# Editing an antibody Fv against a HicA family toxin

The target, a type II toxin-antitoxin system HicA family toxin from Ignavibacteriota: MSHRLSNVSLQVLRKYLQQCGCEYQRAKGGHEKWVKDGFTRPIVLQSHIDPVPERIVKQCLSLLGVSRKEFERALEEL

The starting Fv, numbered sequentially along each chain: VH: QVQLVQSGGGVVQPRRSLRLSCAASGFKFSHKYMHWVRQAPGKGLEWVAVISDDGSSTYYADSVKGRFTVSRDNSKNTLYLQMNSLRAEDTSVYYCAREYTDVDSGRKVAIFLDTWGQGTLVTVSS VL: QPVLTQPPSASGSPGQRVTISCSGSSSNIGGNSVNWYQQLPGTAPKLLIYSNNKRPSGVPDRFSGSKSGTSASLAISGLQSEDEAVYYCAALDSSLNDRIVFGGGTKLTVL

Predicted complex (target, then binder):
Amino acid sequence: MSHRLSNVSLQVLRKYLQQCGCEYQRAKGGHEKWVKDGFTRPIVLQSHIDPVPERIVKQCLSLLGVSRKEFERALEEL
Amino acid sequence: QVQLVQSGGGVVQPRRSLRLSCAASGFKFSHKYMHWVRQAPGKGLEWVAVISDDGSSTYYADSVKGRFTVSRDNSKNTLYLQMNSLRAEDTSVYYCAREYTDVDSGRKVAIFLDTWGQGTLVTVSS
Amino acid sequence: QPVLTQPPSASGSPGQRVTISCSGSSSNIGGNSVNWYQQLPGTAPKLLIYSNNKRPSGVPDRFSGSKSGTSASLAISGLQSEDEAVYYCAALDSSLNDRIVFGGGTKLTVL
Repeated sequence: MSHRLSNVSLQVLRKYLQQCGCEYQRAKGGHEKWVKDGFTRPIVLQSHIDPVPERIVKQCLSLLGVSRKEFERALEEL
Repeated sequence: QVQLVQSGGGVVQPRRSLRLSCAASGFKFSHKYMHWVRQAPGKGLEWVAVISDDGSSTYYADSVKGRFTVSRDNSKNTLYLQMNSLRAEDTSVYYCAREYTDVDSGRKVAIFLDTWGQGTLVTVSS
Repeated sequence: QPVLTQPPSASGSPGQRVTISCSGSSSNIGGNSVNWYQQLPGTAPKLLIYSNNKRPSGVPDRFSGSKSGTSASLAISGLQSEDEAVYYCAALDSSLNDRIVFGGGTKLTVL
């Protein structure tokens, strides 16, 4: 369990995804997509939910292939 | 290097149909939402339609809904506007435009039209 | 009727500063970014300002944008004859499913 994964703001996650080389794409119904070459499926976020649910943050890290430690270190520089 | 090159305009009679094309180059076309915007002679800009990156979602201005269809062929990097049941008030220069975003603009992502085609005149004349 | 309200015309002499207003509502300018497009005579519109106040590459810094409440403003300092054009503000409108709405355009004349 990690305190940082339960309080990640939408803006912080967007900036991180952009730094990881993901591209924002809008989607309908208050959603947004983030894509990158090599993804099997887009990352989907709800644009009105802030902070981002921990479950969704974990899904992002899994798709990116990023460890929790690597993510937490990157957040310190955002 | 990002380019949108339009084709397909002309003079047509009312109730007839016309298809506009917009060929894209210099970017990942399949990753971008695309728009049609029109301008009647001597008048301002009017948004017409948008299509999602994969073509699964489309939205239309009320003035054209049911008569116009926006589509895309991502294998050909080409955007289309099928215009049916044309009316005199559809006479305009039609522009295709690429949607772009700024994620670093506050809580809501900023959306704008960063690249426009050269425009294609459609004249509906009886 | 355009959803956003702009004065139909504006003018200034070379070297002067001109501002062009754009008035909207809470569903468009109040909650969404404002963009500005420049249309030179006989040409397609061109992005001039995005995200309220940012300039694309190649747009001189004498063009600036601002937003307050449900209104926005485009300022052009050091006015030049080549600035003679029609200027459109635009924003998404949340009450219209995030459609793009435009102002009616302001024709700028350089005296």

The site spans the target's strand residues E23 to R26, K28, W34 and V35, helical Q11, R14, K15 and Q18, and loop residues K36, D37 and S47 to I49. All structures and binding changes here are computed predictions, not measurements. Each mutant is compared with the parent sequence, the best design so far, and replaces it only by coming out ahead.

## Mutant 1

Q: With heavy-chain Y to T at position 33 and V to Y at position 109, where does predicted binding stand?

A: Behind the parent sequence. T33 trades ring contact with target R26 for a hydrogen bond to target Q25. Y109 keeps contact with target Y24 and adds a hydrogen bond. Losing the ring or crowding position 109 could be responsible.

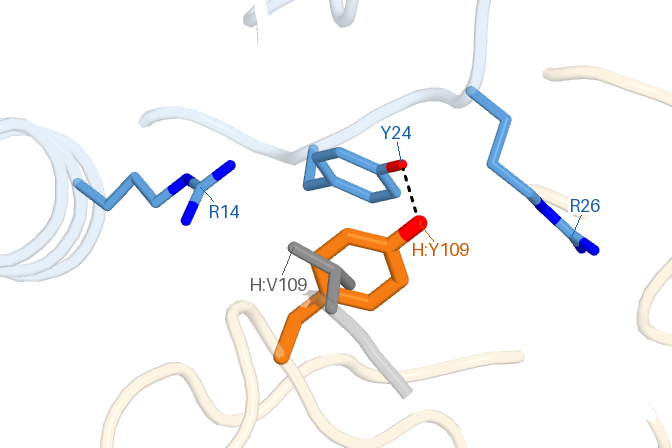
Heavy-chain V to Y at position 109 near target R14, Y24 and R26, with the old side chain gray, the new orange and the target blue. These views use one predicted model apiece and draw its polar contacts as dashes; the description keeps to bonds found in a majority of the models.

## Mutant 2

Q: Do heavy-chain Y to F at position 33 and V to P at position 103 bring a predicted affinity gain?

A: No, predicted affinity falls. F33 still rests against target R26. P103 keeps target W34 but exchanges Y24 for Q18, while heavy-chain D104 gains a salt bridge to target K15. Proline may suit this CDR-H3 position poorly, though neither edit is isolated.

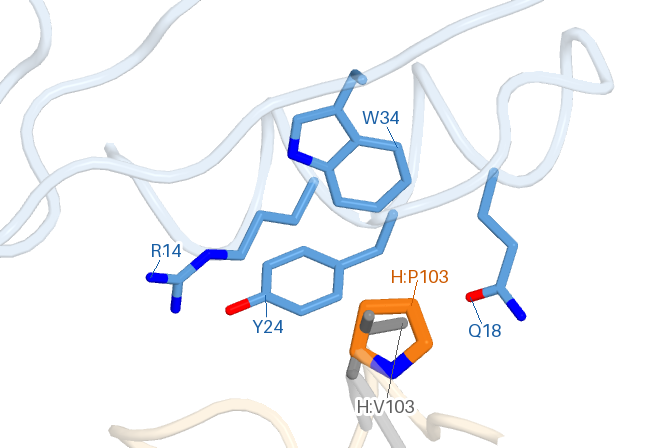
Heavy-chain V to P at position 103, with target R14, Q18, Y24 and W34.

## Mutant 3

Q: Do heavy-chain Y to E at position 33 and V to D at position 50 make a weaker predicted binder?

A: Yes, a weaker one in the model. Both acids form salt bridges with target R26, replacing Y33's ring contact and V50's marginal one. Heavy-chain E99 already pairs with that arginine, so more acids may repel one another and be costly to bury.

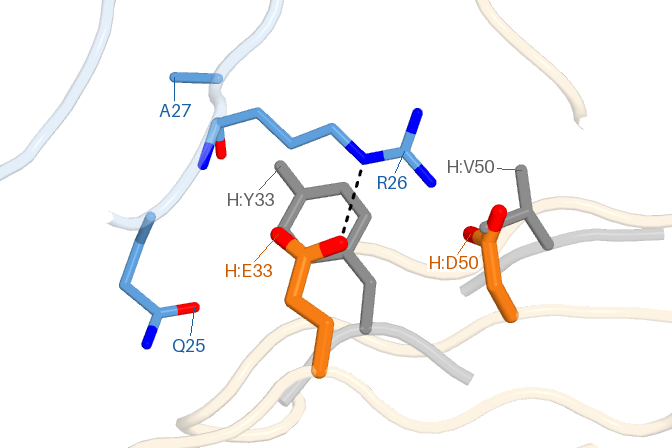
Heavy-chain Y to E at position 33 and V to D at position 50, with target Q25, R26 and A27.

## Mutant 4

Q: Is modelled binding improved by heavy-chain K to S at position 28 and T to V at position 101?

A: It appears not; little changes, and the parent sequence stays. S28 gives up the salt bridge to target D37, while V101 meets target Y24 as threonine does. Heavy-chain H31 gains a hydrogen bond to D37, perhaps compensating.

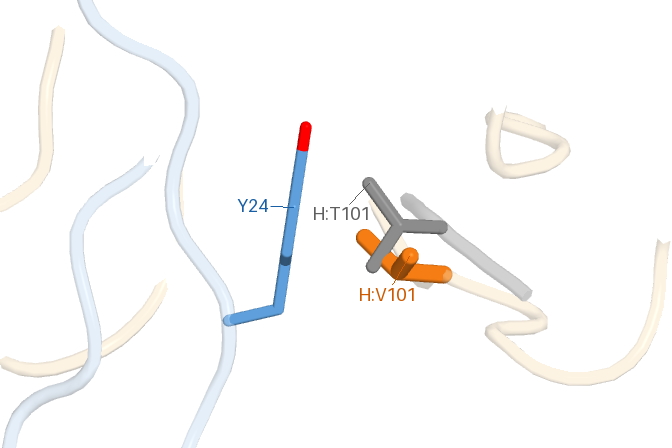
Heavy-chain T to V at position 101, with target Y24.

## Mutant 5

Q: Is heavy-chain S to Y at position 30 predicted to mature affinity?

A: Yes, predicted affinity rises, and the edit is carried forward. The CDR-H1 serine has no stable partner, whereas tyrosine lies against target D37 and hydrogen-bonds to it. Heavy-chain H31 also gains contacts with target V35 and D37. The longer side chain probably fills unused space beside this target loop.

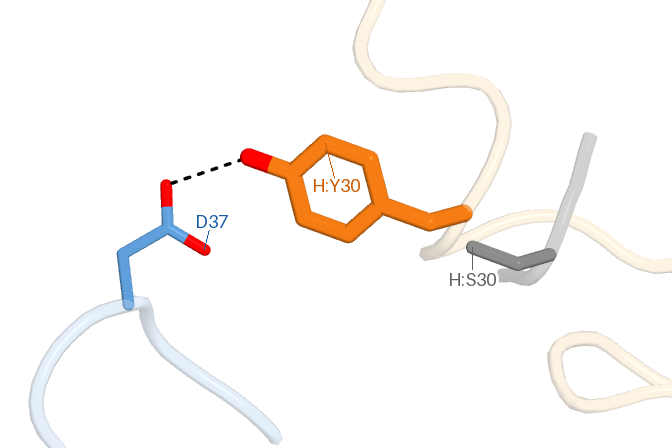
Heavy-chain S to Y at position 30, with target D37.

## Mutant 6

Q: Where does predicted binding stand after heavy-chain Y to H at position 30, H to K at position 31 and V to F at position 109?

A: Far behind the parent sequence. The original residues reach target E23, Y24, Q25 and V35 to D37. The mutant has no reliable modelled pose, so its contacts cannot identify a culprit.

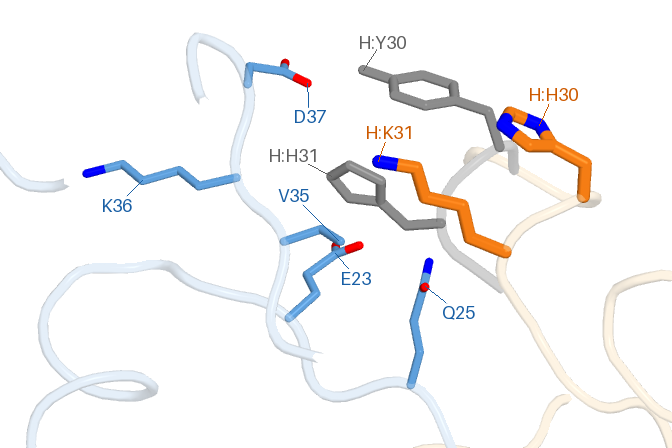
Heavy-chain H to K at position 31 and Y to H at position 30, with target E23, Q25, V35, K36 and D37.

## Mutant 7

Q: Is a gain of affinity predicted for heavy-chain Y to W at position 30, H to N at position 31 and R to W at position 107?

A: No, predicted affinity drops sharply. W30 only grazes target D37. N31 keeps hydrogen bonds to target E23 and Q25 but loses V35, K36 and D37. W107 retains the backbone bond to target R14 and adds contact with Q11 and D50. The loosened CDR-H1 is a plausible, unisolated cause.

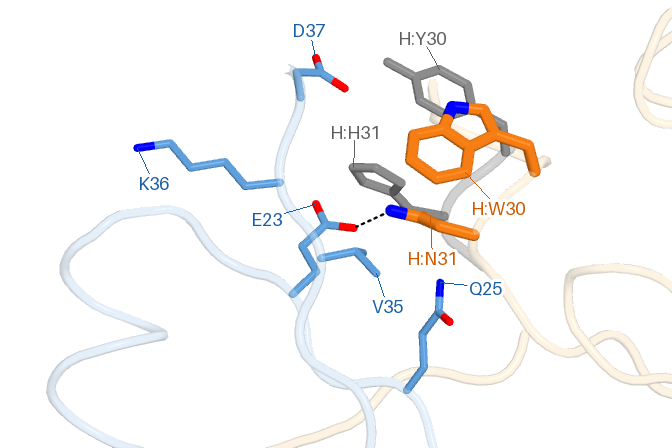
Heavy-chain H to N at position 31 and Y to W at position 30, with target E23, Q25, V35, K36 and D37.

## Mutant 8

Q: Do heavy-chain D to S at position 53 and light-chain D to E at position 98 weaken predicted binding?

A: No, they strengthen it in the model, and both are carried forward. In CDR-H2, S53 keeps the hydrogen bond to target Q25 but drops the salt bridge to target K33. Light-chain E98 preserves a backbone bond to target R26. The salt bridge seems dispensable, but the contacts do not explain the gain.

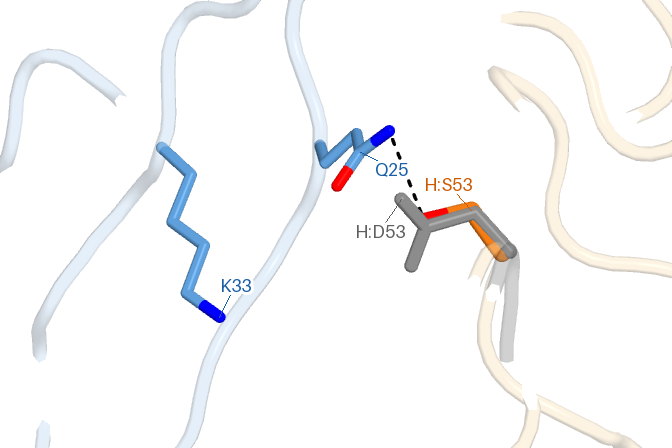
Heavy-chain D to S at position 53, with target Q25 and K33.

## Mutant 9

Q: Is modelled binding improved by heavy-chain E to Y at position 99, R to K at position 107 and I to P at position 111?

A: It appears not; it worsens greatly, and no dependable pose emerges. In the parent sequence, E99 and I111 engage target R26, and R107's backbone bonds to target R14. Any of these CDR-H3 edits could contribute.

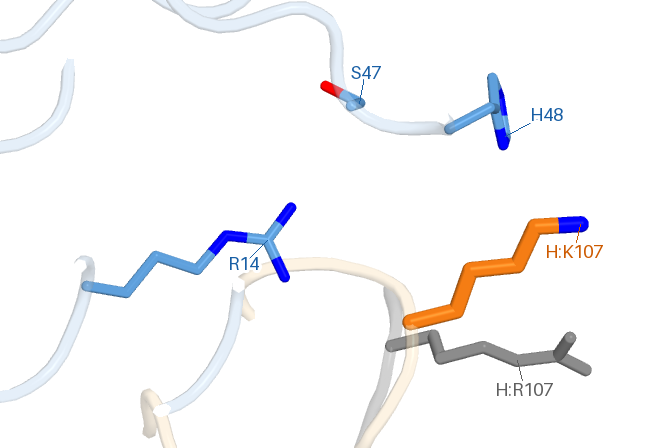
Heavy-chain R to K at position 107, with target R14, S47 and H48.

## Mutant 10

Q: Would heavy-chain H to P at position 31 and R to S at position 107, with light-chain L to G at position 92, be expected to mature affinity?

A: No, predicted affinity erodes badly. P31 keeps the backbone bond to target Q25 but loses E23, V35 and D37, and heavy-chain Y30 no longer lies against D37. S107 retains its backbone bond to target R14, while G92 loses a faint touch on target R26. The missing histidine is a likely contributor.

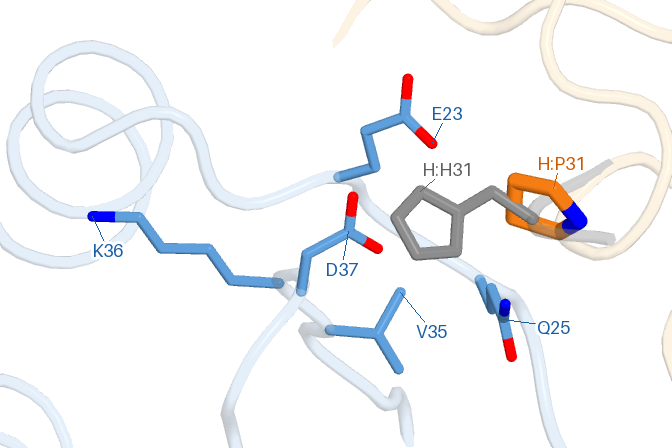
Heavy-chain H to P at position 31, with target E23, Q25, V35, K36 and D37.

## Mutant 11

Q: Where does heavy-chain V to A at position 109 leave predicted binding?

A: Behind the parent sequence. Valine touches target R14 and Y24, but alanine reaches only Y24. Although heavy-chain V103 and G106 gain contacts with R14, the smaller side chain probably underfills this spot.

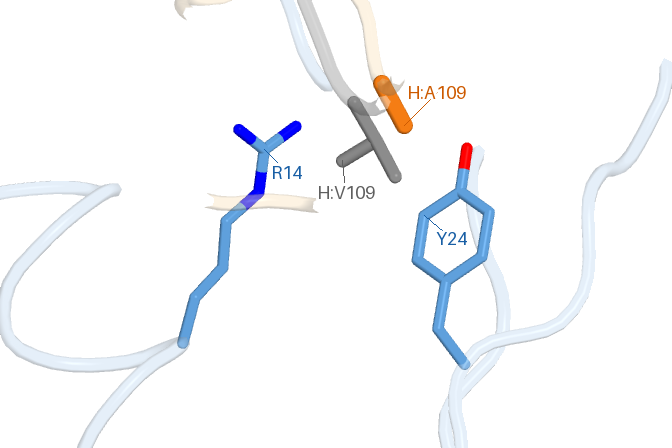
Heavy-chain V to A at position 109, with target R14 and Y24.

## Mutant 12

Q: Is heavy-chain G to D at position 106 a predicted gain-of-affinity edit?

A: No, it reduces predicted affinity. Glycine brushes target R14, and aspartate brushes Q11 instead, forming no salt bridge. These contacts explain little; CDR-H3 may need glycine's backbone freedom here.

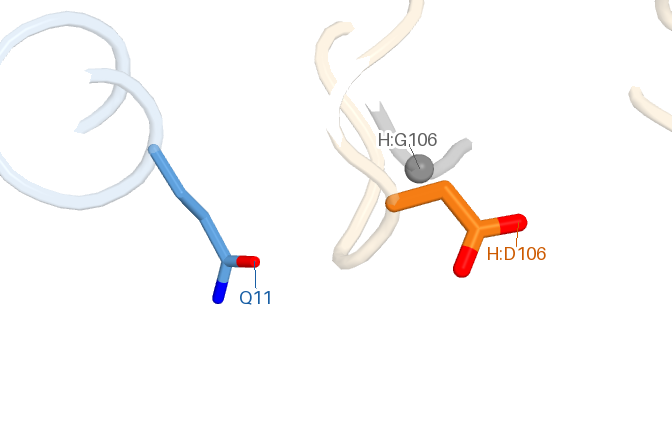
Heavy-chain G to D at position 106, with target Q11.

## Mutant 13

Q: Do heavy-chain Y to F at position 33 and T to N at position 101, with light-chain E to D at position 98, make a weaker predicted binder?

A: Not weaker; stronger in the model, and all three are carried forward. F33 stays against target R26 without tyrosine's hydrogen bond to its backbone, and heavy-chain I111 loses contact with R26. N101 still meets target Y24, and the restored D98 keeps the backbone bond to R26. The contacts do not explain the gain. F33 also appears in mutant 2, so its accompanying edits seem to matter.

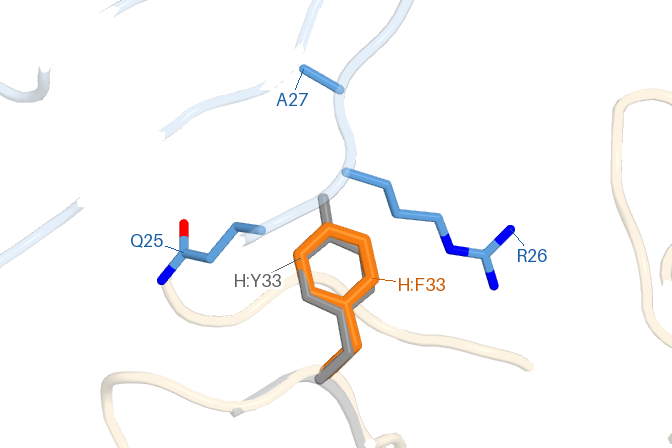
Heavy-chain Y to F at position 33, with target Q25, R26 and A27.

## Mutant 14

Q: Is modelled binding improved by heavy-chain Y to K at position 59?

A: It appears not; it stays about level, and the parent sequence remains. Tyrosine only skims target K28, and lysine finds no stable partner, suggesting a peripheral position. Heavy-chain R107 loses a hydrogen bond to target H48's backbone without evident cost.

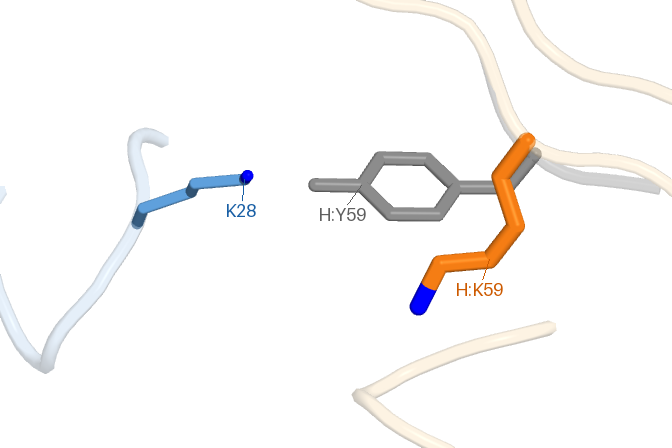
Heavy-chain Y to K at position 59, with target K28.

## Mutant 15

Q: Are heavy-chain K to L at position 32 and light-chain L to S at position 92 predicted to mature affinity?

A: No, they erode predicted affinity. Uncharged L32 cannot keep the salt bridge to target E23. S92 loses a slight contact with target R26, and light-chain D98's backbone bond to R26 also goes. The lost charge pair may matter most, though it is not isolated.

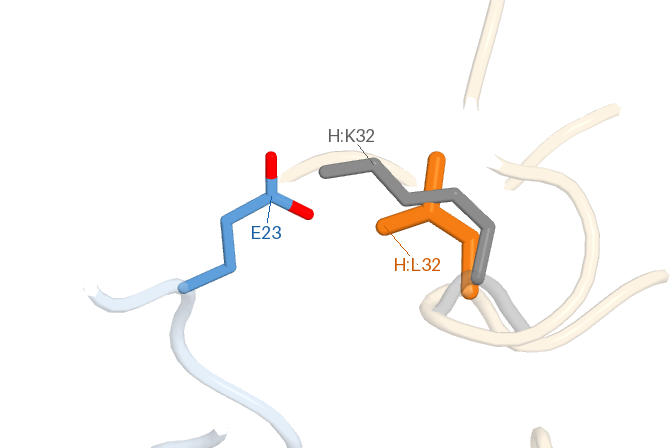
Heavy-chain K to L at position 32, with target E23.

## Mutant 16

Q: Where does predicted binding stand with heavy-chain E to R at position 99?

A: Far behind the parent sequence. Glutamate pairs with target R26, whereas arginine pairs with target E23 and hydrogen-bonds to Y24's backbone. The pose shifts, and heavy-chain K28 and Y30 lose target D37. The original charge pair probably holds the Fv in register.

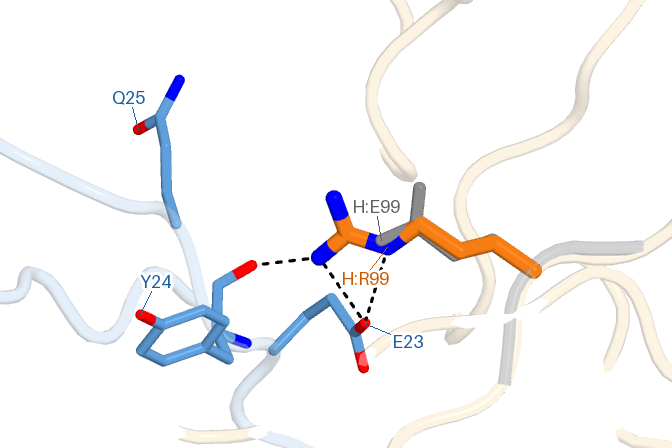
Heavy-chain E to R at position 99, with the old binder laid onto the new pose beside target E23, Y24 and Q25.

## Mutant 17

Q: Is heavy-chain E to Y at position 99 a predicted gain-of-affinity edit?

A: No, predicted affinity falls steeply, with no trustworthy pose. Neutral tyrosine cannot form glutamate's salt bridge to target R26. Together with mutant 16, this suggests the acid itself is needed. This edit alone could account for mutant 9.

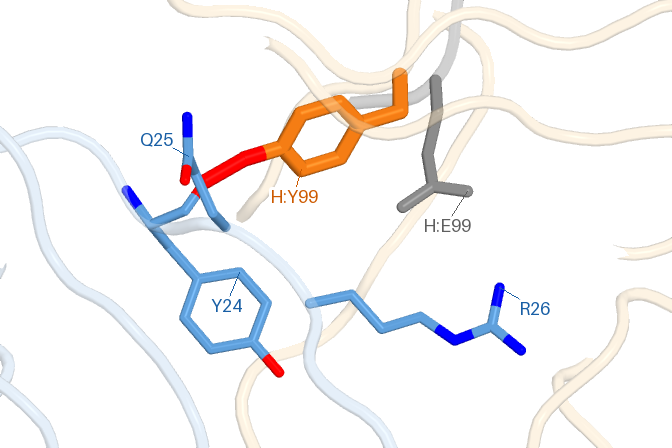
Heavy-chain E to Y at position 99, with target Y24, Q25 and R26.

## Mutant 18

Q: Do heavy-chain H to D at position 31 and N to S at position 101, with light-chain D to G at position 98, weaken predicted binding?

A: Yes, the modelled binding is weaker. D31 keeps the backbone bond to target Q25 but loses E23 and V35 and brings negative charge close to target D37. S101 still touches target Y24, while G98 loses the backbone bond to target R26. Repulsion is plausible, though not isolated.

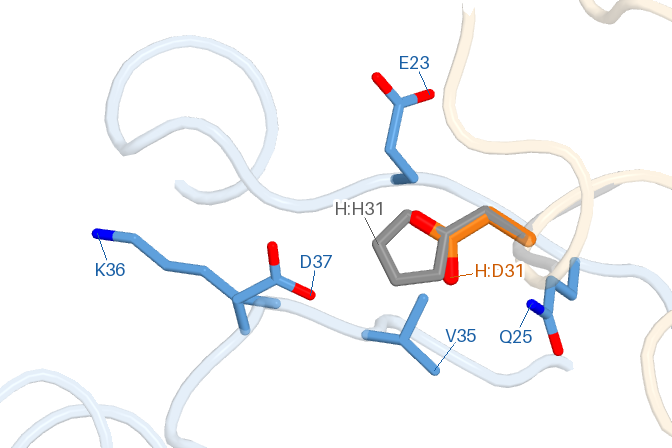
Heavy-chain H to D at position 31, with target E23, Q25, V35, K36 and D37.

## What the predictions favor

The best design is mutant 13: VH: QVQLVQSGGGVVQPRRSLRLSCAASGFKFYHKFMHWVRQAPGKGLEWVAVISSDGSSTYYADSVKGRFTVSRDNSKNTLYLQMNSLRAEDTSVYYCAREYNDVDSGRKVAIFLDTWGQGTLVTVSS VL: QPVLTQPPSASGSPGQRVTISCSGSSSNIGGNSVNWYQQLPGTAPKLLIYSNNKRPSGVPDRFSGSKSGTSASLAISGLQSEDEAVYYCAALDSSLNDRIVFGGGTKLTVL

It carries heavy-chain S to Y at position 30, Y to F at position 33, D to S at position 53 and T to N at position 101. Its modelled interface is confident, and its predicted binding is far better than the start's.

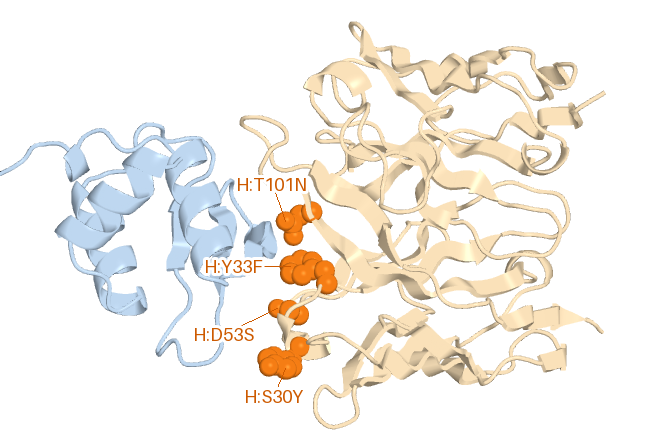
The whole final complex, with the target pale blue, the binder pale orange and side chains that differ from the start as orange spheres.

At target R26, the predictions favor an acid at heavy-chain position 99 and an aromatic ring at 33. For target E23 and D37, they favor heavy-chain Y30, H31 and K32, which supply hydrogen bonds, close packing and positive charge. Every mutant replacing H31 or R107 fares worse, though always alongside other edits.

Around target R14, Y24 and W34, the predictions favor medium-sized hydrophobic side chains, heavy-chain V103 and V109, with glycine kept at 106. A small polar residue at heavy-chain position 53 suffices for target Q25, while positions 28, 59 and 101 appear more tolerant.

The predictions argue against removing or reversing heavy-chain E99's charge, crowding target R26 with extra acids, placing an acid beside target D37, or shrinking heavy-chain V109.